Study questions on a minibinder for a Nocardia S-adenosyl methyltransferase

The target is an S-adenosyl methyltransferase from Nocardia, possibly one domain of it.

Target sequence: MTAASVADPVGADVGRPSLCRMYSHWYYGGKDHYEIDRDACQLLAQHAPGWQLAVRASRAWLRRRVGDLAARGIDRFLVLGAGLPVSGESAVHELAALELGNRPVQVVYVDRDPLATAHNRVVLADNVYVHAVEADLTDPADVLDRARAAGSFIDWSTPIAVLLPDSLSHVPDDPGPATVVRRYRELLAPGSWLAVSHYTDPGPRHPAHRTATVLAEYFAALVGTGRFRSGAEIAACFDGLTLHEPGLADLTAWPAPLSSATPLPIEAGLILCGLARIPDPDTLRTHP

Starting binder sequence: MKLGEGGLILTLLQINLPKGKVKNEEDEKKYAEEIEKRLQKIYPDADILVSIYNANPEKEDEEEVKVNVYIFSKSDDIDKEEVKKVVKEVLS

A model of the two together, with the target as the first chain:
């Protein structure tokens, strides 16, 4: 059911802000013509002044992981919650290709918002290795079917990287983020990678705890989603996986982007990041 | 879904009105605050945000402003017609 409000007043437009347009605003501002999305971002900023910078740092974290994974030879990526294309910024397939000597990189960009998919398809129209797909990320079988229908020829029996930029935060508790990750894990080959960033509530002794509580309430009211989960709930996504150093940690524990001298705000403690590999059952790791 | 039980509910109205007395960004903020104050009296337990957009006071788009009214409440009993009336009274 689209668009129609339960109580549609005469002479008023009724709608909700869009998560993908809010993220576009956080990343570079000024491109979105809808004031409702800007108002939503400004409302969140009133309660969490450093949230935009934390979100930008989370994106920088993900982009750094793409480079790291490509340097390890990963040339197949699934981006779950891709959002709108970001002007002036290299896409995942471009970042990875640069690391791989400009060899082709296969990427499927997945988002449930049809606006994101429509915009990405325009940008990607001339690249046979890259596809944009409208799908619910909680259903990997459907994601794979829609990717195949769009022309993707990723061989899912080979190592791929699955990127989940904040997107599990917008999955409800049923099925929950750990269940969703388990579903992808069951389809992925050993040697595949998961890169996850997720909103967290670091607990009542942390100075950002109250901010997490307020953000969760306003996210839910504005877009219907946005869970700030405990570290334990997020850690369950990585059960049975090999976490890469520094493990599951907030943005402040990860090496800063090379060009950043700006201290991260307290809100950077509200995003946990983890990079993990599906272990190869035929290979034993030897401790140094 | 459990509406109103520990959860915050957003009532959002977007209202197009004649530009009237809204001439600049200072007016936009001034009247947005007045609307907020009046609505806060009606809904004392709500968190209320109003924004007014005046696209360009120097151009021929002299006909309308857009008013966004955000009301966050634990209850969904916000009377949208009452909200519209307050907005119109302040901007008329």
């Amino acid at each position: 059911m689209t668009a129609a409000s339960v109580a549609d007043p005469v002479g008023a437009d009724v709608g909700r802000p869009s998560l993908c347009r809010m993220y576009s605003h956080w990343y570079y501002g000024g491109k979105d013509h809808y004031e409702i999305d800007r108002d939503a971002c400004q409302l969140l900023a009133q309660h969490a002044p450093g949230w935009q910078l934390a979100v930008r740092a989370s994106r920088a974290w993900l982009r750094r992981r793409v480079g790291d994974l490509a340097a390890r030879g990963i040339d197949r990526f699934l981006v779950l919650g891709a959002g709108l294309p970001v002007s002036g910024e290299s896409a995942v397939h471009e970042l990875a290709a640069l690391e791989l000597g400009n060899r082709p990189v296969q990427v499927v960009y997945v988002d449930r918002d049809p606006l994101a998919t429509a915009h990405n398809r325009v940008v990607l129209a001339d690249n046979v290795y890259v596809h944009a797909v409208e799908a619910d990320l909680t259903d990997p079988a459907d994601v794979l079917d829609r990717a195949r229908a769009a022309g993707s020829f990723i061989d899912w029996s080979t190592p791929i990287a699955v990127l989940l930029p904040d997107s599990l935060s917008h999955v409800p508790d049923d099925p929950g983020p750990a269940t969703v990750v388990r579903r992808y894990r069951e389809l992925l080959a050993p040697g595949s990678w998961l890169a996850v960033s997720h909103y967290t509530d670091p607990g009542p002794r942390h100075p950002a705890h109250r901010t997490a509580t307020v953000l969760a309430e306003y996210f839910a009211a504005l877009v219907g989603t946005g869970r700030f989960r405990s570290g334990a709930e997020i850690a369950a996504c990585f059960d049975g996986l090999t976490l890469h150093e520094p493990g599951l940690a907030d943005l402040t524990a990860w090496p800063a982007p090379l060009s950043s001298a700006t201290p991260l705000p307290i809100e950077a403690g509200l995003i946990l990041c983890g990079l993990a590999r599906i272990p190869d059952p035929d290979t034993l790791r030897t401790h140094p | 879904m459990k509406l109103g039980e520990g959860g915050l509910i957003l009532t959002l109205l977007q209202i197009n009105l004649p530009k009237g007395k809204v001439k600049n960004e200072e007016d936009e903020k001034k009247y947005a605050e007045e609307i907020e104050k009046r609505l806060q009296k009606i809904y004392p337990d709500a968190d209320i945000l109003v924004s007014i957009y005046n696209a360009n006071p120097e151009k021929e788009d002299e006909e309308e402003v857009k008013v966004n009214v955000y009301i966050f409440s634990k209850s969904d009993d916000i009377d949208k017609e009452e909200v519209k009336k307050v907005v119109k009274e302040v901007l008329s």

All structures and binding results described here are computed predictions; none has been measured in a laboratory.

What happens when E81S replaces a charged side chain on the binder's second helix with a small polar one? Glu81 has no steady contact with the target. The design scores level with the template, so the starting binder stays the template. Ser81 has no steady contact either, and a position that touches nothing probably has little to lose.

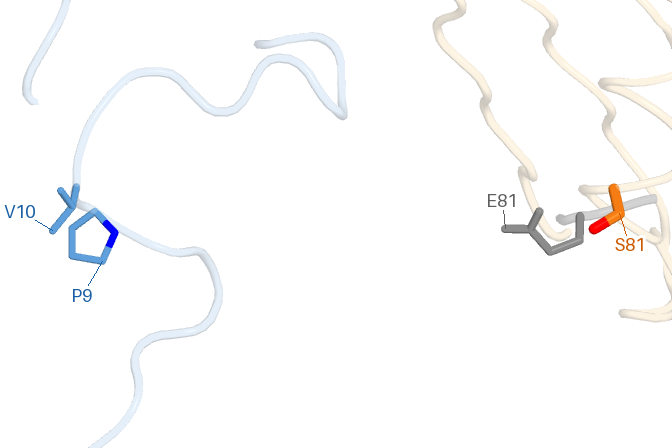
E81S with the target's Pro9 and Val10; the old side chain is gray, the new one orange and the target's residues blue. These views use one predicted model apiece and draw its polar contacts as dashes; a bond that most other predictions lack is treated as absent in the text.

Can a longer, positively charged side chain serve on the binder's first strand? The mutation is Q14K, and Gln14 packs against the target's Ile36. This design scores below the template, which is kept. Lys14 only grazes the target's Gly15 and Ile36. A likely reason is that a charged lysine suits the greasy Ile36 poorly.

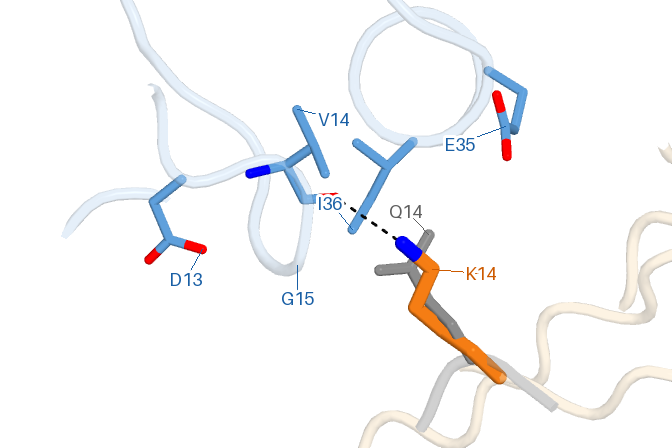
Q14K beside the target's Asp13, Val14, Gly15, Glu35 and Ile36.

What if three contact residues change at once, as Q14A + L49A + Y53R? In the template, Gln14 packs on the target's Ile36 and Leu49 on its Leu43, while Tyr53 packs on Glu35 and Asp39 and also hydrogen-bonds to Asp39. The design scores below the template and is dropped. The model gives no reliable placement, so the new contacts cannot be read. The two alanines probably leave too little side chain to fill their places, but the trial cannot divide the loss among the three mutations.

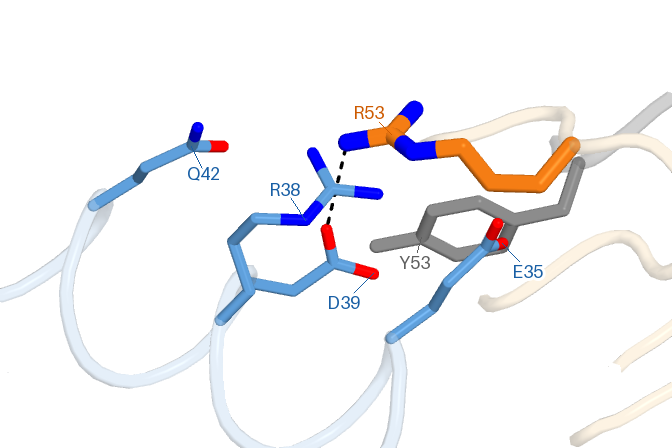
Y53R with the target's Glu35, Arg38, Asp39 and Gln42.

How does the binder respond to Y70I + K80M + K84D? Tyr70, on the third strand, packs on the target's Asp39 and Leu222 and hydrogen-bonds to Asp39 and to the backbone of Ile36. On the second helix, Lys84 hydrogen-bonds to the backbone of the target's Val10, while Lys80 has no steady contact. The result scores below the template, which again stands. With no dependable pose, no replacement contacts can be named. Isoleucine lacks tyrosine's aromatic ring, which may matter here, though the helix mutations could share the blame.

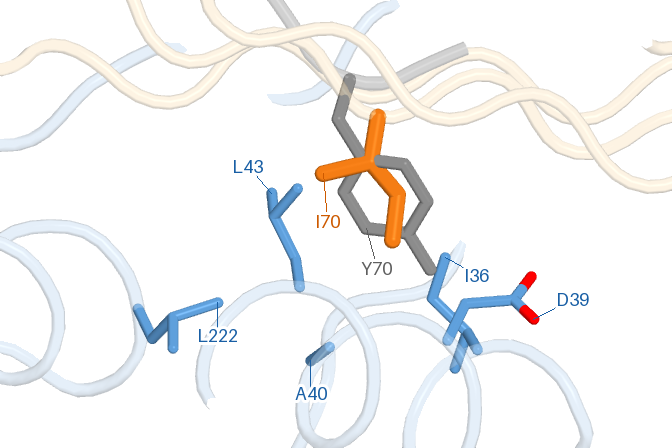
Y70I near the target's Ile36, Asp39, Ala40, Leu43 and Leu222.

Does more bulk help in the middle of the second strand? L49F swaps one nonpolar side chain for a larger, aromatic one, where Leu49 packs on the target's Leu43. The design scores far above the template and becomes the new template. Phe49 packs on the target's Asp39, Leu43 and Gln46. Elsewhere, the backbone of the binder's Glu5 gains a hydrogen bond to Glu217, while Tyr70 loses its bond to the backbone of Ile36. The larger ring probably covers more of the target than leucine can.

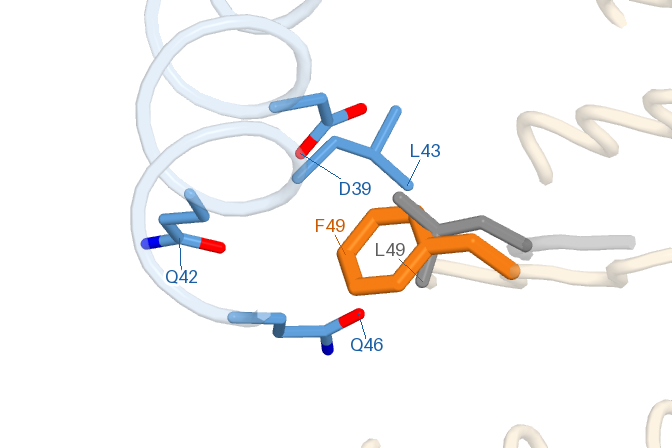
L49F with the target's Asp39, Gln42, Leu43 and Gln46.

With Phe49 in place, what does N16K do near the end of the first strand? Asn16 has no steady contact with the target. This design scores level with the template, so the template is unchanged. Lys16 makes no steady contact either, although the predicted pose shifts somewhat. The added charge seems to matter little where no target residue is close.

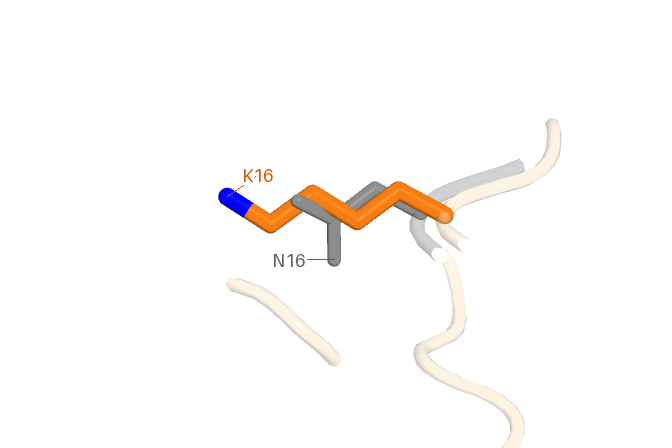
N16K, with no target residue close enough to be drawn.

What follows from G4T + F72V + K84V? Gly4 hydrogen-bonds to the target's Glu217 through its backbone, and Phe72 packs on Leu43, Tyr218, Ala221 and Leu222. Lys84 has no steady contact in this template. The combination scores below the template and is not carried forward. Thr4 and Val84 have no steady contacts, and Val72 keeps only Tyr218. The pose shifts: Glu5 loses its backbone bond to Glu217 and Phe49 its packing on Gln46, while Tyr70 regains its bond to the backbone of Ile36. Valine is probably too small to cover what phenylalanine covers, but the mutations were not separated.

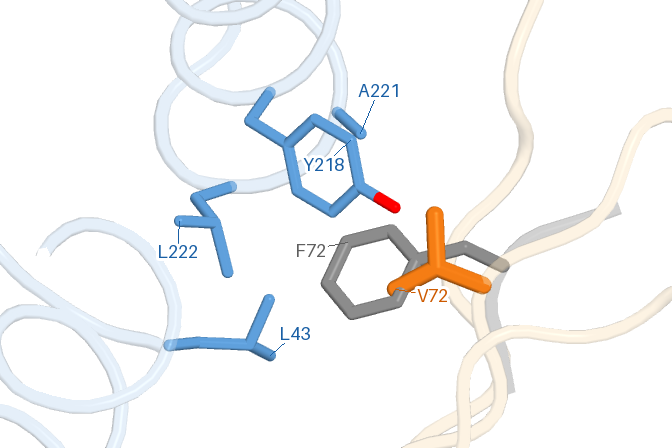
F72V among the target's Leu43, Tyr218, Ala221 and Leu222.

Can G6Y + S51Y + Y70V rearrange large and small side chains successfully? Gly6 makes a backbone hydrogen bond to the target's Glu217, and Ser51 hydrogen-bonds to Asp39. Tyr70 also bonds to Asp39 and packs on Asp39 and Leu43. The design scores far below the template, which remains in use. No trustworthy pose emerges, so any new contacts are unknown. Tyrosine may be too bulky for the place held by the small Ser51, but this group cannot show which mutation does the damage.

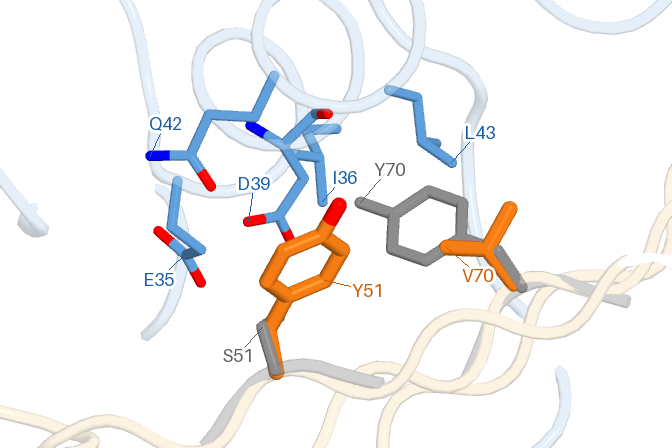
S51Y and Y70V, laid onto the earlier design's pose, with the target's Glu35, Ile36, Asp39, Gln42 and Leu43.

What if polar and aromatic contacts change together, as Q14N + K66H + Y70F? Gln14 loosely touches the target's Asp8, Ala12, Val14, Gly15, Glu35 and Ile36. Lys66 packs on Glu35 and forms a salt bridge with it, while Tyr70 packs on Asp39 and Leu43 and hydrogen-bonds to Asp39. The trio scores above the template and replaces it. Asn14 packs on Gly15 and hydrogen-bonds to its backbone, and Phe70 packs on Ile36, Asp39, Leu43 and Leu222. His66 has no steady contact. As the pose shifts, the binder's Leu12 gains packing on Arg16 and Asn68 on Ile36, while Phe49 loses Gln46. The wider nonpolar contact of Phe70 may help offset the lost polar bonds, but the gain belongs to the trio.

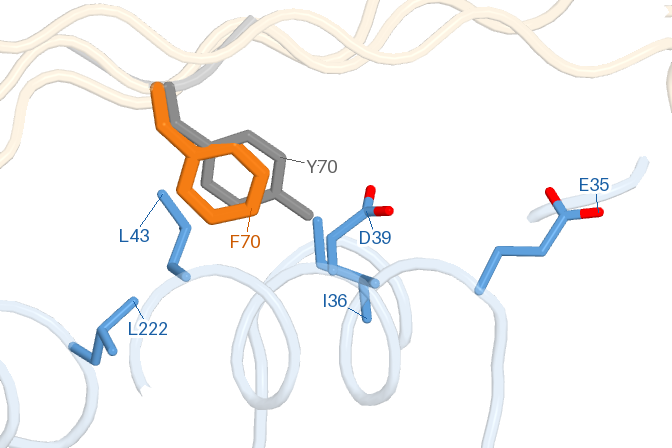
Y70F with the target's Glu35, Ile36, Asp39, Leu43 and Leu222.

From this new template, how does M1K + S51P + Y53L fare? Met1 lightly touches the target's Tyr218. Ser51 hydrogen-bonds to Asp39, and Tyr53 packs on Glu35 and Asp39 while also bonding to Asp39. The design scores far below the template and goes no further. Pro51 still packs on Asp39, but Lys1 and Leu53 have no steady contacts. Phe49 regains Gln46, yet Asp47 loses its bond to His47, Phe70 its packing on Leu43, and Lys74 its salt bridge with Glu217. Leucine has no polar group to replace tyrosine's bond to Asp39, a plausible part of the loss.

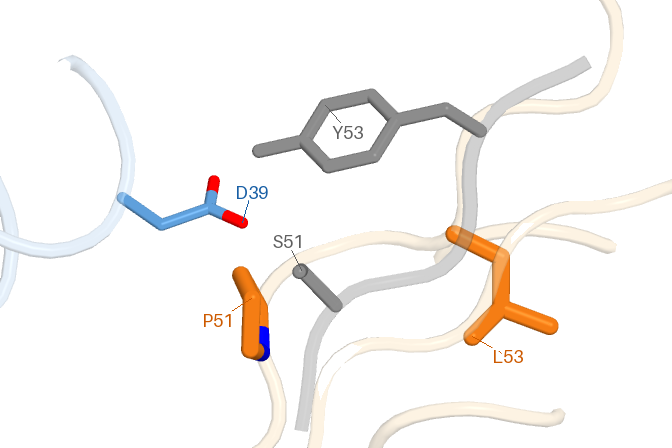
S51P and Y53L with the target's Asp39, the old binder laid onto the new pose.

Would nonpolar side chains do better in E5P + S51L + Y53V? Glu5 makes a backbone hydrogen bond to the target's Glu217. Ser51 bonds to Asp39, and Tyr53 packs on Glu35 and Asp39 and bonds to Asp39. This version scores far below the template, so nothing changes. The predicted placement is too uncertain to reveal new contacts. Neither leucine nor valine has a polar side-chain group for Asp39, which probably hurts, although E5P may contribute too.

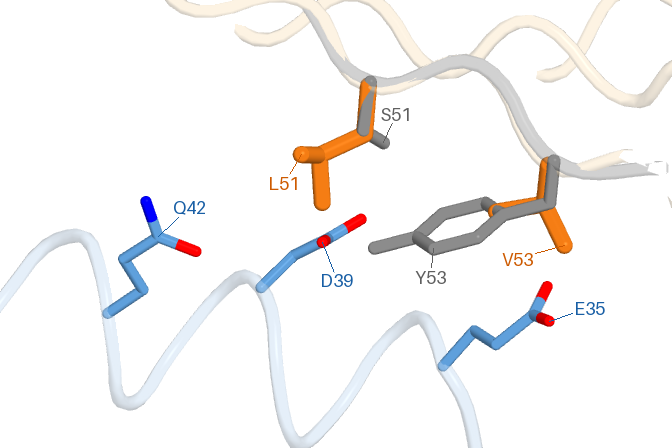
S51L and Y53V, laid onto the earlier design's pose, with the target's Glu35, Asp39 and Gln42.

What does G6A + L12M + F49K do to the interface? Gly6 has its backbone bond to the target's Glu217, Leu12 packs on Arg16 and Ile36, and Phe49 packs on Asp39 and Leu43. The design scores far below the template and is set aside. Ala6 has no steady contact, Met12 adds Pro17 to Leu12's partners, and Lys49 still packs on Asp39 and Leu43. Leu3 loses Tyr218, Phe70 loses Leu43, and Lys74 loses its salt bridge with Glu217. Lysine's charge probably suits the nonpolar Leu43 less well than an aromatic ring does, though the cause remains shared.

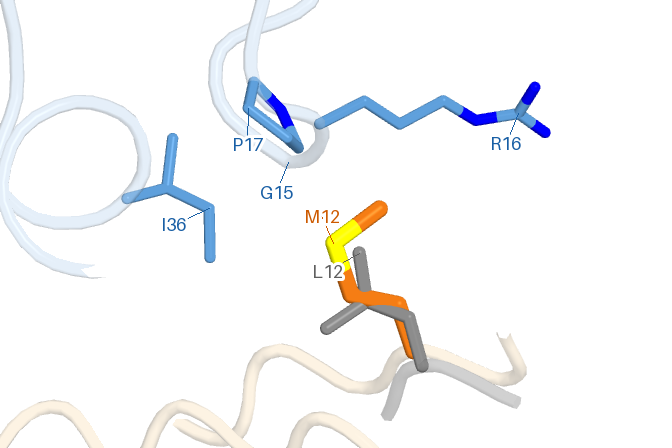
L12M with the target's Gly15, Arg16, Pro17 and Ile36.

Can lysine at position 49 succeed in different company, as F49K + Y53V + N56L? Phe49 packs on the target's Asp39 and Leu43. Tyr53 packs on Glu35 and Asp39 and bonds to Asp39, while Asn56 touches nothing steadily. The set scores below the template, which is retained. Lys49 keeps both packing partners and gains a hydrogen bond to Gln42. Val53 packs only on Glu35, Leu56 stays without contact, and Glu5 loses its backbone bond to Glu217. The new polar bond apparently does not repay the loss of two aromatic side chains, but their separate effects remain unknown.

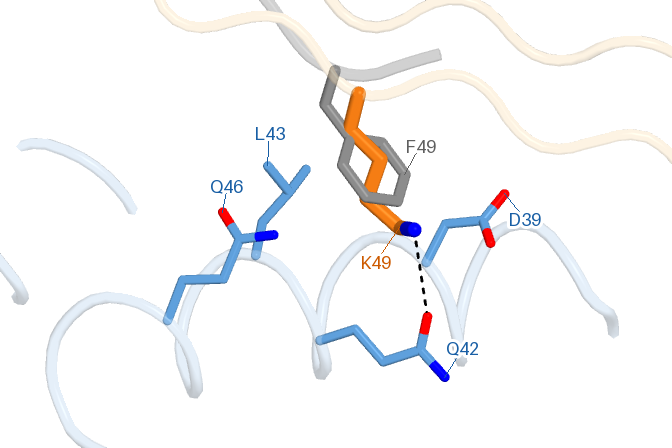
F49K with the target's Asp39, Gln42, Leu43 and Gln46.

What does L8P, on its own, do in the loop before the first strand? Leu8 packs on the target's Glu217 and Tyr218. The design scores below the template and is rejected. Pro8 packs on the same two residues, but nearby Leu3 loses Val214 and Tyr218, and Gly4 loses its backbone bond to Glu217. Proline's rigidity may disturb the loop, an inference that fits losses beyond the mutated position.

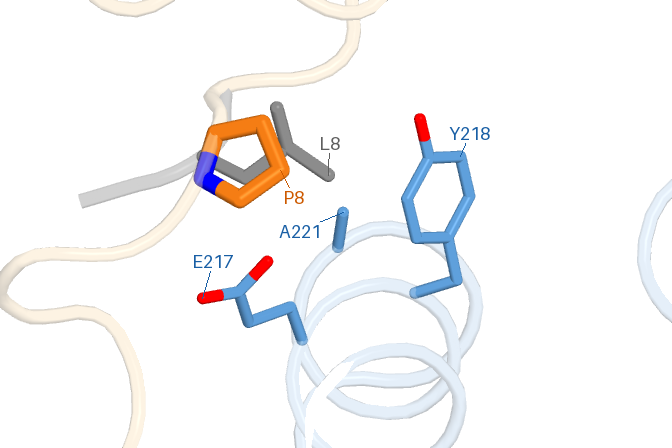
L8P with the target's Glu217, Tyr218 and Ala221.

How well do L8H + F70M + F72L replace three nonpolar contacts? Leu8 packs on the target's Glu217 and Tyr218; Phe70 on Ile36, Asp39, Leu43 and Leu222; and Phe72 on Leu43, Tyr218, Ala221 and Leu222. The design scores far below the template and is discarded. His8 hydrogen-bonds to Glu217 and packs on Tyr218, Met70 packs on Ile36, Asp39 and Ala40, and Leu72 keeps only Leu43 and Tyr218. In the shifted pose, Asp47 packs on Tyr218, Tyr53 packs on Arg38 and His66 bonds to Glu35, but Leu3 loses Val214 and Tyr218, and Gly4 its bond to Glu217. Losing two aromatic rings probably weakens the predicted nonpolar contact, though L8H may also contribute.

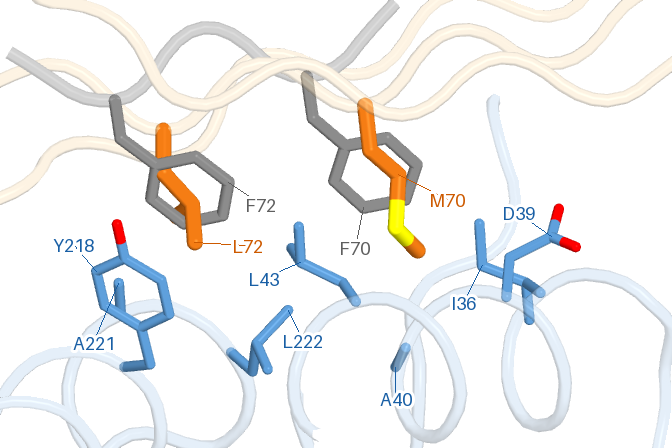
F70M and F72L with the target's Ile36, Asp39, Ala40, Leu43, Tyr218, Ala221 and Leu222.

Is the bare glycine at position 6 needed, or can G6L take its place? Gly6 hydrogen-bonds through its backbone to the target's Glu217. The design scores level with the template, so the template stays. Leu6 only brushes Glu217. Asp47 gains packing on Tyr218 and Phe49 on Gln46, while Leu3 loses Val214 and Tyr218, and Gly4 loses its bond to Glu217. The contacts do not explain why these losses leave the result unchanged.

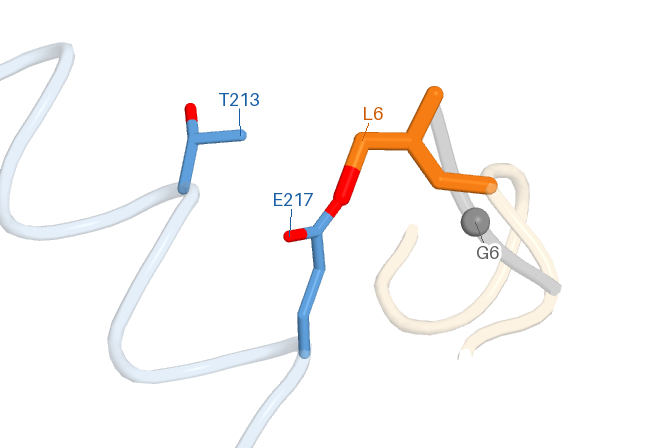
G6L with the target's Thr213 and Glu217.

The best design overall carries L49F + Q14N + K66H + Y70F and scores far above the starting binder, with a confidently predicted interface.

Final binder sequence: MKLGEGGLILTLLNINLPKGKVKNEEDEKKYAEEIEKRLQKIYPDADIFVSIYNANPEKEDEEEVHVNVFIFSKSDDIDKEEVKKVVKEVLS

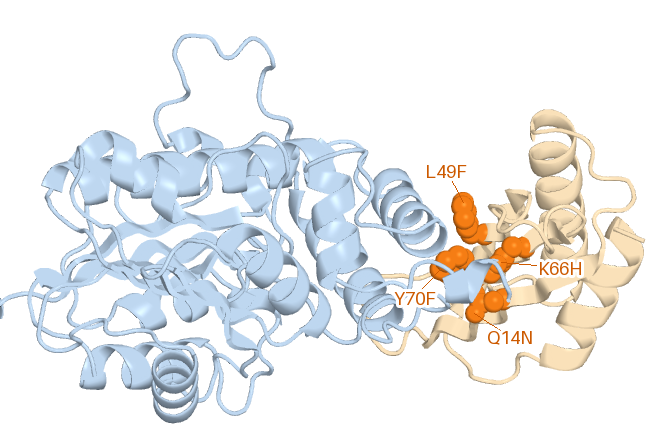
The whole final complex, with the target pale blue, the binder pale orange and the side chains that differ from the start as orange spheres.

What does this target want from a binder? The predictions favor a broad nonpolar side chain at position 49, with phenylalanine the clearest choice: L49F wins alone, while alanine and lysine appear only in losing groups. Aromatic residues also look favored at 70 and 72, facing the target's Leu43 and Leu222, but every test there is part of a group. Phe70 belongs to a winning trio; isoleucine, valine and methionine at 70, and valine and leucine at 72, belong to losing ones.

Around the target's Asp39, the predictions favor keeping Ser51 and Tyr53, which can hydrogen-bond to it. Every group that replaces either one loses, though neither is tested alone. Leu8 is worth keeping against Glu217 and Tyr218: proline fails there alone, and histidine fails in a group. At position 14, avoid lysine; asparagine is promising beside Gly15, but its own share of the gain is unproven. Losing the Lys66 salt bridge is tolerated within that same winning trio.

Positions 81 and 16 accept the single mutations tried, as position 6 accepts leucine. These are freer places to vary, while the nonpolar surface and the polar contacts to Asp39 deserve the most care.